The target is DAL5, the allantoate/ureidosuccinate permease of the Fusarium fujikuroi species complex, possibly just one domain of it.

Target sequence: MSAPPSSDTPWSLNNKTAIVTGGSRGIGQAISIHLARKGLTKLAITYASNIKAAEETLKRCQELGVEQAIAIKADALDPQFGPKTIAEVVKRLDTTVVDILVNNAVLEDEVAEIAVGAERDRDG

Starting minibinder: MSRRRRLLEVIIRFGDDDVLLEFVARSDSDDGRVSYKSKDIPPDEYRKMLRLLRELADIFRRN

Modelled complex:
Amino acid sequence: MSAPPSSDTPWSLNNKTAIVTGGSRGIGQAISIHLARKGLTKLAITYASNIKAAEETLKRCQELGVEQAIAIKADALDPQFGPKTIAEVVKRLDTTVVDILVNNAVLEDEVAEIAVGAERDRDG
Amino acid sequence: MSRRRRLLEVIIRFGDDDVLLEFVARSDSDDGRVSYKSKDIPPDEYRKMLRLLRELADIFRRN
């Protein structure tokens, strides 16, 4: 009687791992929840100072089906932030693959150099 | 409008071929669509990933 709406998993993020920077609140939280609704299996979020907000994001995502969710405290002034985050993801989520990286930067001027290489589209 | 510039960068690795799909959206522009991809993405999967990117961009713009 139930009408399965689609194939097994119409285009879910099942078996995918994502990192969302700044995921404890605001845009990062909304994106994390959206990925969870799409069936994401493993999630890492970063936060600067508010661990309680980060835990709320993780709990919500886990309620939506994320099997493993972690929060990583990040210092945005640390030039080793990227490598350290990857290392924690590999270790704590027990994975060697990160399928989706969402870099959610809130910068005051043109200091969003993390996105500079993203405009190297050669063919468009 | 806010003086802070916000950037959303989404990088999706697809399959074993390290296919990279990259999207950047900026809070101070009307459209922030950028892509860099291998030519091996099946068209259906590509459309699904573009749909995901559009949904994420909408979230970014609403907040």

All structures and effects here are computed, and none has been measured experimentally.

## Variant 1: Asp40Arg

As far as binding the target goes, Asp40Arg is predicted to be very detrimental. Binder Asp40 sits in a loop with no lasting target contact, yet reversing its charge leaves no reliable bound structure. The contacts don't explain why.

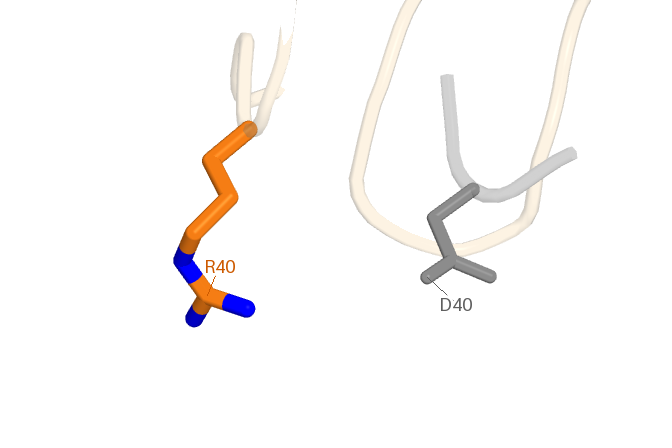
Asp40Arg overlaid on the earlier pose, with the old side chain gray, the new one orange and no target residue (otherwise blue) close enough to show. In every panel, a dashed line is a polar contact in that particular model; only those that persist from model to model count as bonds in the text.

## Variant 2: Val24Phe/Leu52Thr

Val24Phe/Leu52Thr appears to impair predicted binding severely. Val24, in the binder's second strand, makes no steady contact, while Leu52 in its helix rests against target Trp11. The variant has no convincing placement. Smaller, more polar threonine may cover the tryptophan poorly, or phenylalanine may crowd the binder's fold.

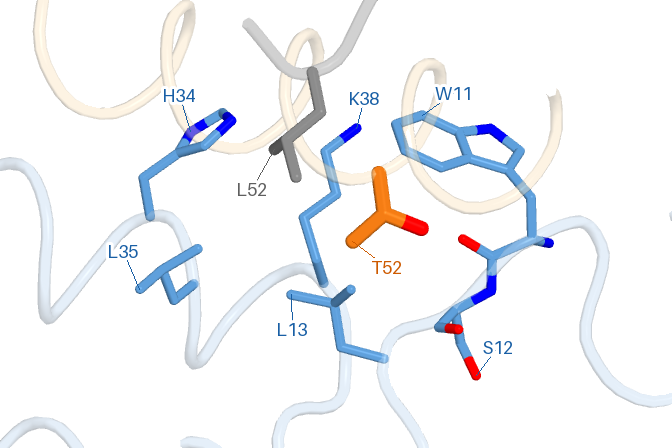
Leu52Thr overlaid on the earlier pose, near target Trp11, Leu13 and Leu35.

## Variant 3: Leu7Lys

Predicted affinity for the Leu7Lys variant goes up. Position 7, in the binder's first strand, keeps its backbone hydrogen bond to target Ala105 as the pose shifts. Lysine adds contact with target Leu107 and a salt bridge to Glu113, plausibly because it combines a greasy stem with a positive tip. This becomes the current lead.

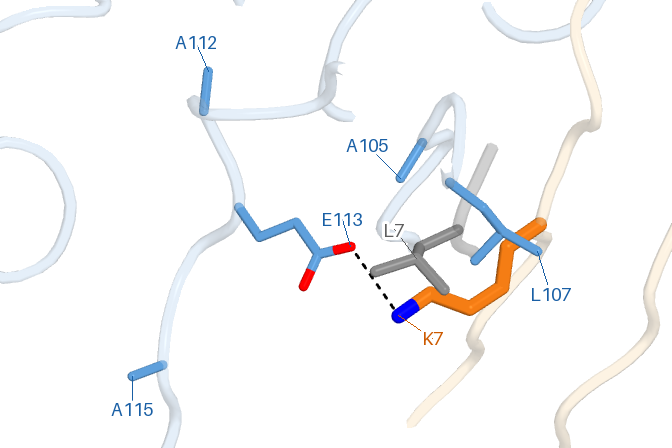
Leu7Lys with target Ala105, Leu107 and Glu113.

## Variant 4: Arg5Ile/Ile11Arg

The way I see it, Arg5Ile/Ile11Arg is a major loss for predicted binding. In the current lead, binder loop residue Arg5 lies against target Leu107, and first-strand Ile11 against target Leu101, each also making a backbone hydrogen bond. The variant can't be docked reliably. A charge beside Leu101 could be costly, but neither mutation is isolated.

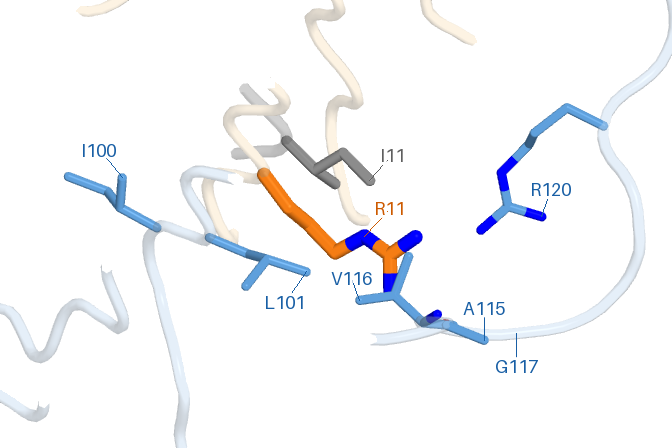
Ile11Arg overlaid on the earlier pose, near target Leu101, Val116 and Arg120.

## Variant 5: Ile11Val/Ile12Glu

The thing to know about Ile11Val/Ile12Glu is that it greatly weakens the modelled interaction. Binder Ile11 contacts target Leu101, and its strand neighbor Ile12 only grazes target Asp99 and Ile100. No dependable complex emerges. Valine trims a nonpolar contact, while glutamate may bring an unwelcome negative charge near Asp99.

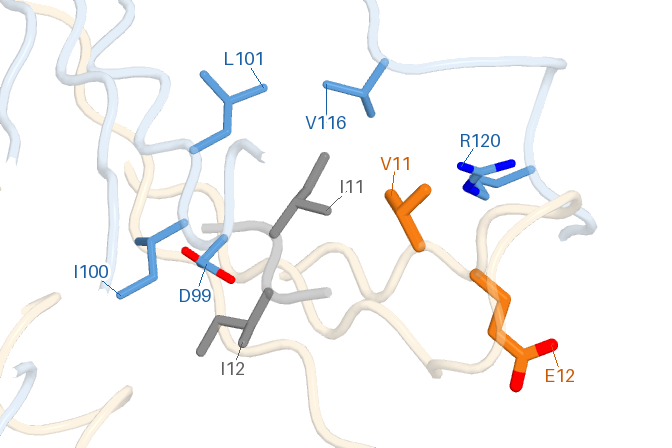
Ile11Val/Ile12Glu overlaid on the earlier pose, near target Asp99, Ile100 and Leu101.

## Variant 6: Leu8Asn

For binding, Leu8Asn is predicted to be highly detrimental. Leu8 reaches from the binder's first strand to Ile31 on a target helix, and with asparagine the pose becomes uncertain. A polar amide is probably a poor partner for this hydrophobic surface.

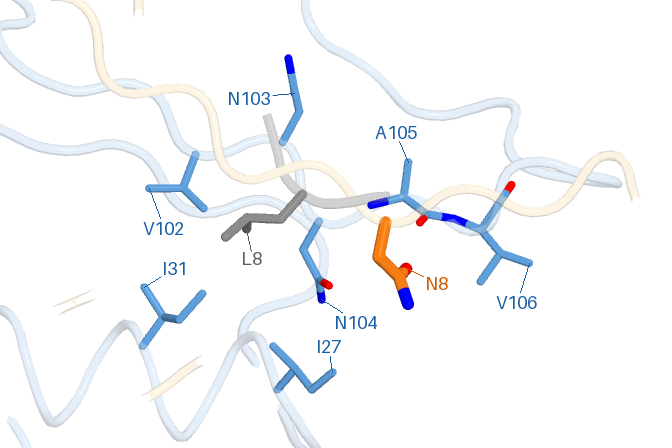
Leu8Asn overlaid on the earlier pose, near target Ile27, Ile31 and Val102.

## Variant 7: Lys37Val

Lys37Val appears to impair binding badly in the prediction. Lys37, in the binder's third strand, has no persistent target contact, so the interface doesn't tell us why valine leaves no trustworthy pose.

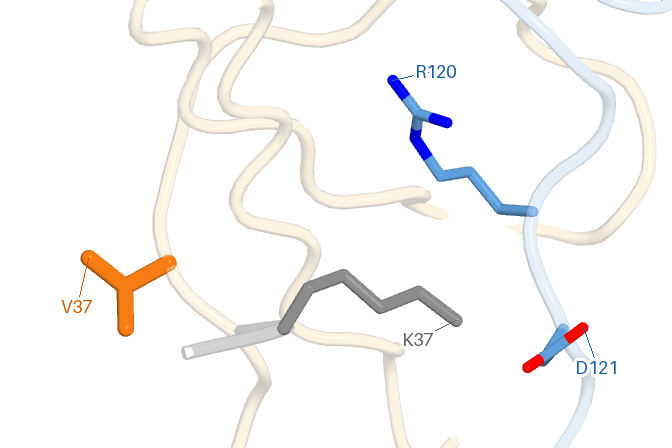
Lys37Val overlaid on the earlier pose, near target Arg120 and Asp121.

## Variant 8: Arg13Phe

Predicted affinity for the Arg13Phe variant rises. Arg13, in the binder's first strand, makes a backbone hydrogen bond to target Asp99 but sits near the like charge of target Arg120. Phenylalanine keeps the bond and settles against Asp99 and Val116, so the gain likely comes from trading repulsion for packing.

Elsewhere, binder Glu45 gains a salt bridge to target Lys16, and binder Ile59 loses touch with target Ala30. The current lead now carries Leu7Lys/Arg13Phe.

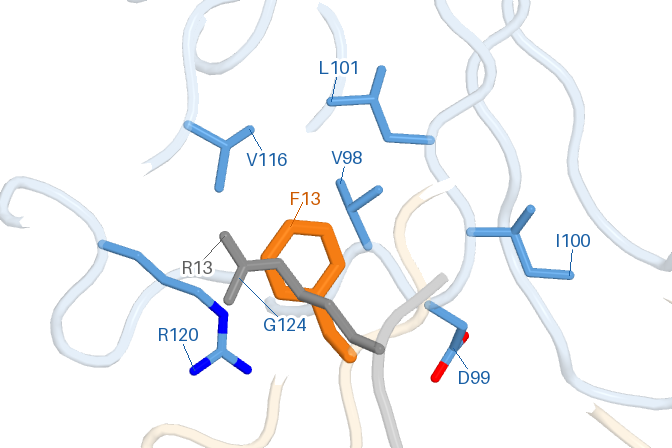
Arg13Phe with target Asp99, Val116 and Arg120.

## Variant 9: Asp44Ala

To my eye, Asp44Ala is a non-event for predicted binding. Neither side chain at this binder helix position holds a target contact. Binder Leu8 picks up target Asn104 without clear benefit, and the mutation isn't kept.

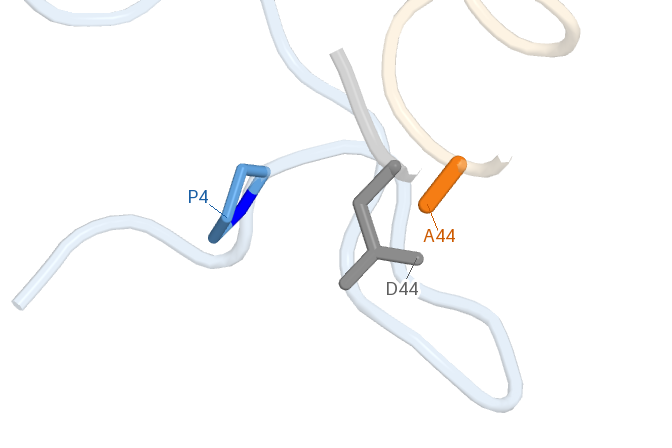
Asp44Ala with target Pro4.

## Variant 10: Lys48Asp

The thing to know about Lys48Asp is that it leaves the computed interaction about the same. Both residues lean from the binder helix onto target Trp11, suggesting that charge matters little here. Binder Met49 gains contact with Trp11, while binder Ile12 loses target Ile100. The current lead stands.

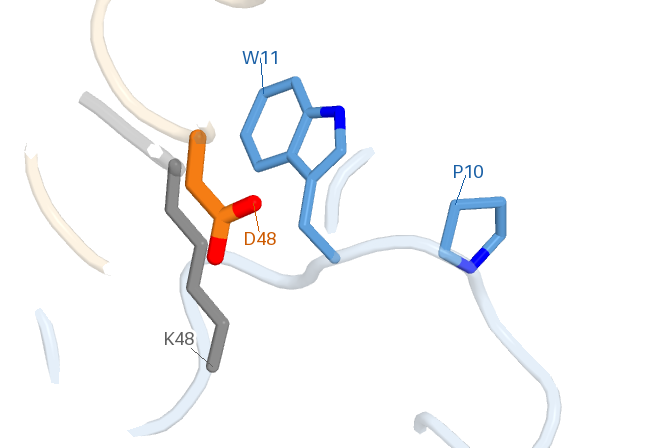
Lys48Asp with target Pro10 and Trp11.

## Variant 11: Arg4Pro/Met49Gln

As far as binding goes, Arg4Pro/Met49Gln is expected to be detrimental. Binder loop residue Arg4 gives up its contact with target Val106, and helix position 49 no longer brushes target Leu13. Binder Arg5 and Ile12 also lose their packing against target Leu107 and Ile100, respectively. Proline's rigidity or glutamine's polarity could be responsible.

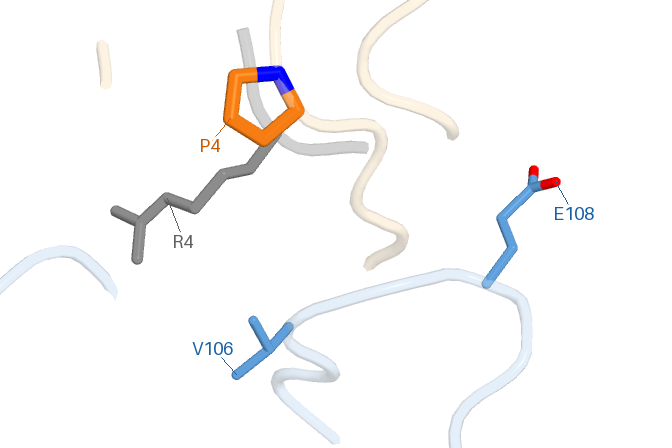
Arg4Pro with target Val106 and Glu108.

## Variant 12: Glu45Ile

Glu45Ile appears to impair modelled binding. Glu45 in the binder helix forms a salt bridge with target Lys16, which uncharged isoleucine cannot replace. Binder Leu52 also comes away from target Leu13, and both losses may contribute.

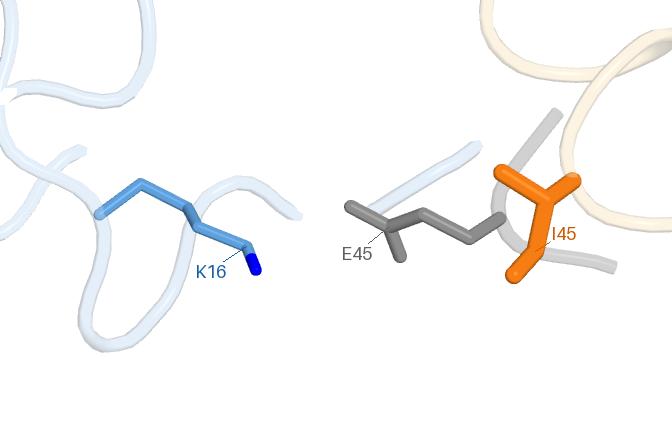
Glu45Ile with target Lys16.

## Variant 13: Val10Ile/Met49Gln

Predicted affinity for the Val10Ile/Met49Gln variant drops steeply. In the current lead, first-strand Val10 meets target Val102 and Met49 skims target Leu13, but the variant has no credible pose. Met49Gln also featured in the milder loss of variant 11, so I suspect crowding by isoleucine, though Val10Ile isn't tested alone.

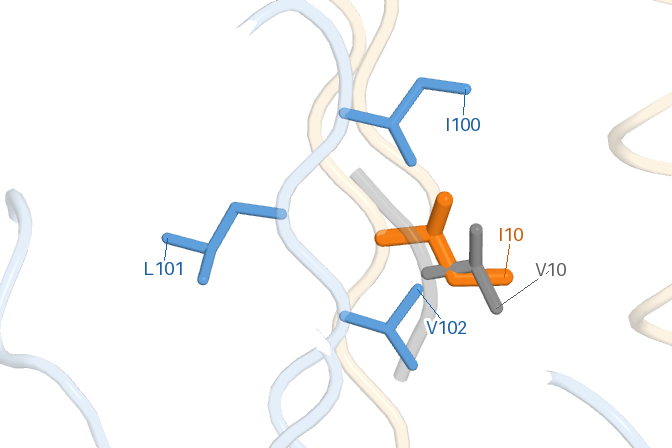
Val10Ile overlaid on the earlier pose, near target Ile100, Leu101 and Val102.

## Variant 14: Phe60Val

The way I see it, Phe60Val is a large loss for computed binding. Phe60, late in the binder helix, covers target Ile27, which valine hardly reaches. The pose shifts and binder Ile59 gains target Ala30 and Ile31, but binder Arg5 and Lys7 lose their backbone bonds to target Leu107 and Ala105. Side-chain reach at position 60 may help hold the whole binder in place.

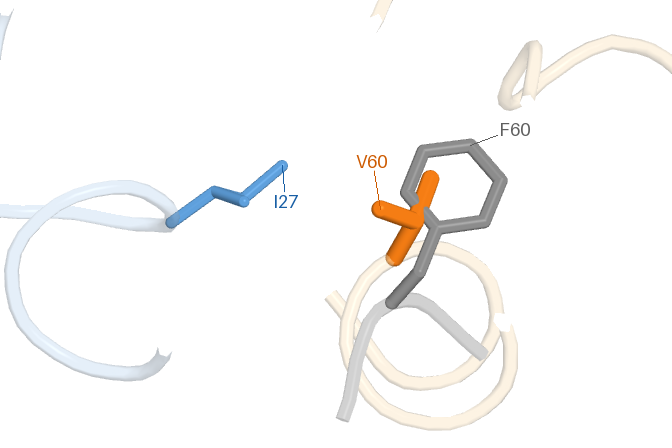
Phe60Val with target Ile27.

## Variant 15: Asp18Glu

The thing to know about Asp18Glu is that it sharply weakens the predicted interaction. Binder loop residue Asp18 forms a salt bridge with target Arg120, and glutamate loses it despite having the same charge. The pose moves, detaching binder Arg4 from target Val106 and binder Arg5 from target Leu107. The extra methylene may spoil the local geometry.

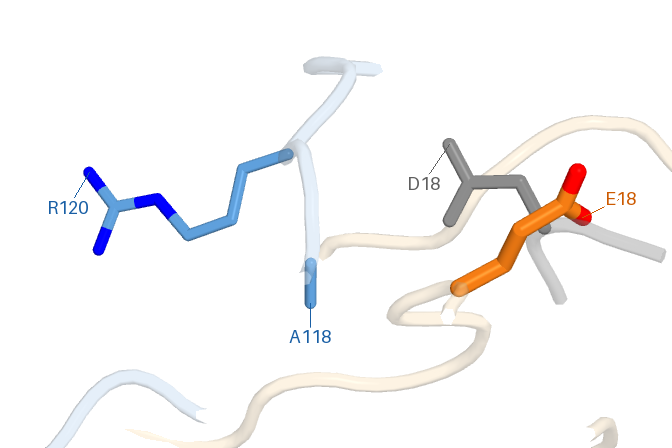
Asp18Glu with target Ala118 and Arg120.

## Variant 16: Met1Pro/Phe60Met

Where binding is concerned, Met1Pro/Phe60Met is predicted to be beneficial. Binder position 1 makes no steady contact either way, while Met60 preserves the contact with target Ile27. Binder Leu8 gains target Asn104 and binder Ile59 regains target Ala30. Binder Ile12, Phe13 and Glu45 lose target Ile100, Val116 and Lys16, respectively.

Methionine may supply the reach valine lacks with more flexibility than phenylalanine, but the credit can't be split between the mutations. Both join the current lead.

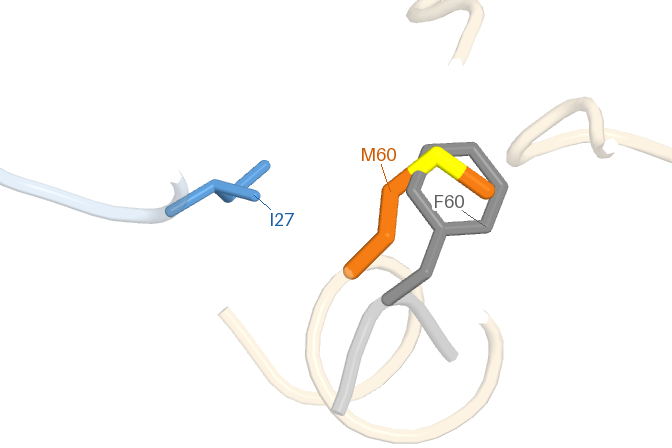
Phe60Met with target Ile27.

## Variant 17: Ile11Val

Ile11Val appears to have essentially no effect on predicted binding, and isn't kept. Valine retains the backbone bond to target Leu101 but gives up isoleucine's side-chain contacts with Leu101 and Val116. That points to Ile12Glu as the likelier problem in variant 5, although the background differs.

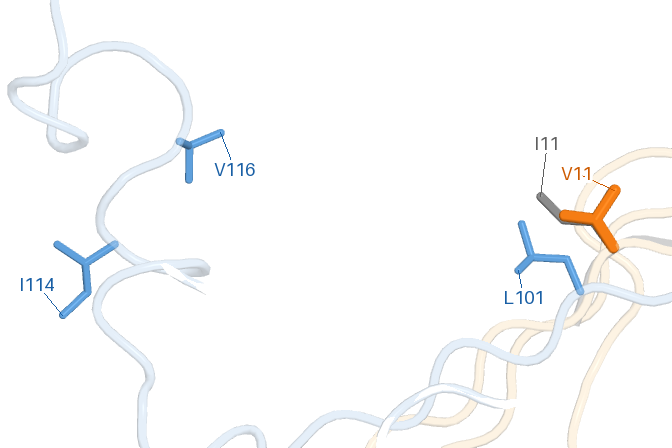
Ile11Val with target Leu101, Ile114 and Val116.

## Variant 18: Arg6Glu

Predicted affinity for the Arg6Glu variant goes far down. Both side chains extend from the binder's first strand to target Ile27, so the contacts don't account for the drop. The charge reversal may matter, and Arg6 stays.

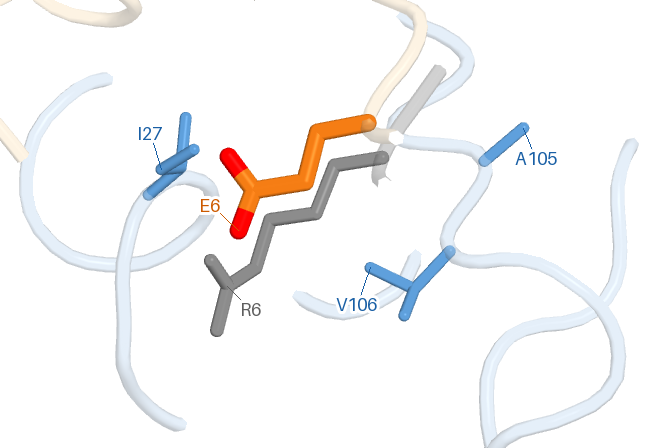
Arg6Glu with target Ile27, Ala105 and Val106.

## The best design and what the target wants

The best design is variant 16, carrying Met1Pro/Leu7Lys/Arg13Phe/Phe60Met. Its predicted binding is far better than the starting design's, with a confidently modelled interface.

Final sequence: PSRRRRKLEVIIFFGDDDVLLEFVARSDSDDGRVSYKSKDIPPDEYRKMLRLLRELADIMRRN

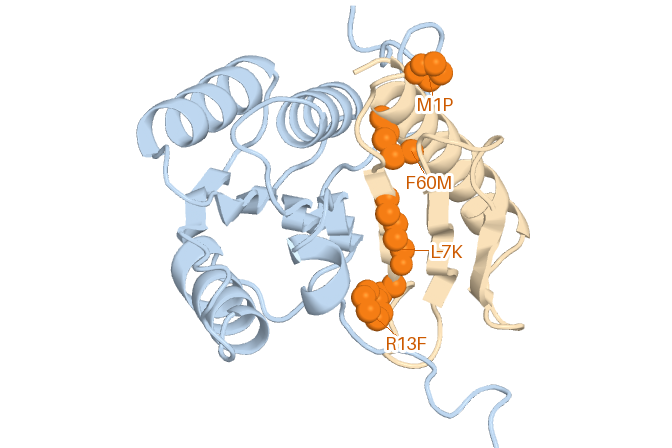
The final complex, with the target pale blue, the binder pale orange and side chains that differ from the start as orange spheres.

The predictions favor a binder strand that pairs its backbone with the target's, joining binder positions 7, 9, 11 and 13 to target Ala105, Asn103, Leu101 and Asp99. Along it, they favor hydrophobic Leu8 and Val10 facing target Ile31 and Val102, isoleucine or valine at 11, and phenylalanine over arginine at 13. Arg6 and Lys7 are preferred too, although Lys7's salt bridge is absent from the final model.

The binder helix supplies the other half. Leu52 covers target Trp11, Leu13 and Leu35, while Leu56 and Ile59 cover target Ile31 and His34. Position 60 seems to need a long nonpolar side chain to reach target Ile27. Acidic residues suit the basic rim, with binder Glu55 meeting target Lys38 and binder Glu22 meeting target Arg120. Binder positions 44 and 48 tolerate the changes tried.

The predictions argue against a polar residue at binder position 8, a short one at 60, an acidic one at 6 and probably at 12, and replacing Asp18 or Glu45 while they hold salt bridges. Even binder Lys37 and Asp40, which make no steady target contact, are best left alone.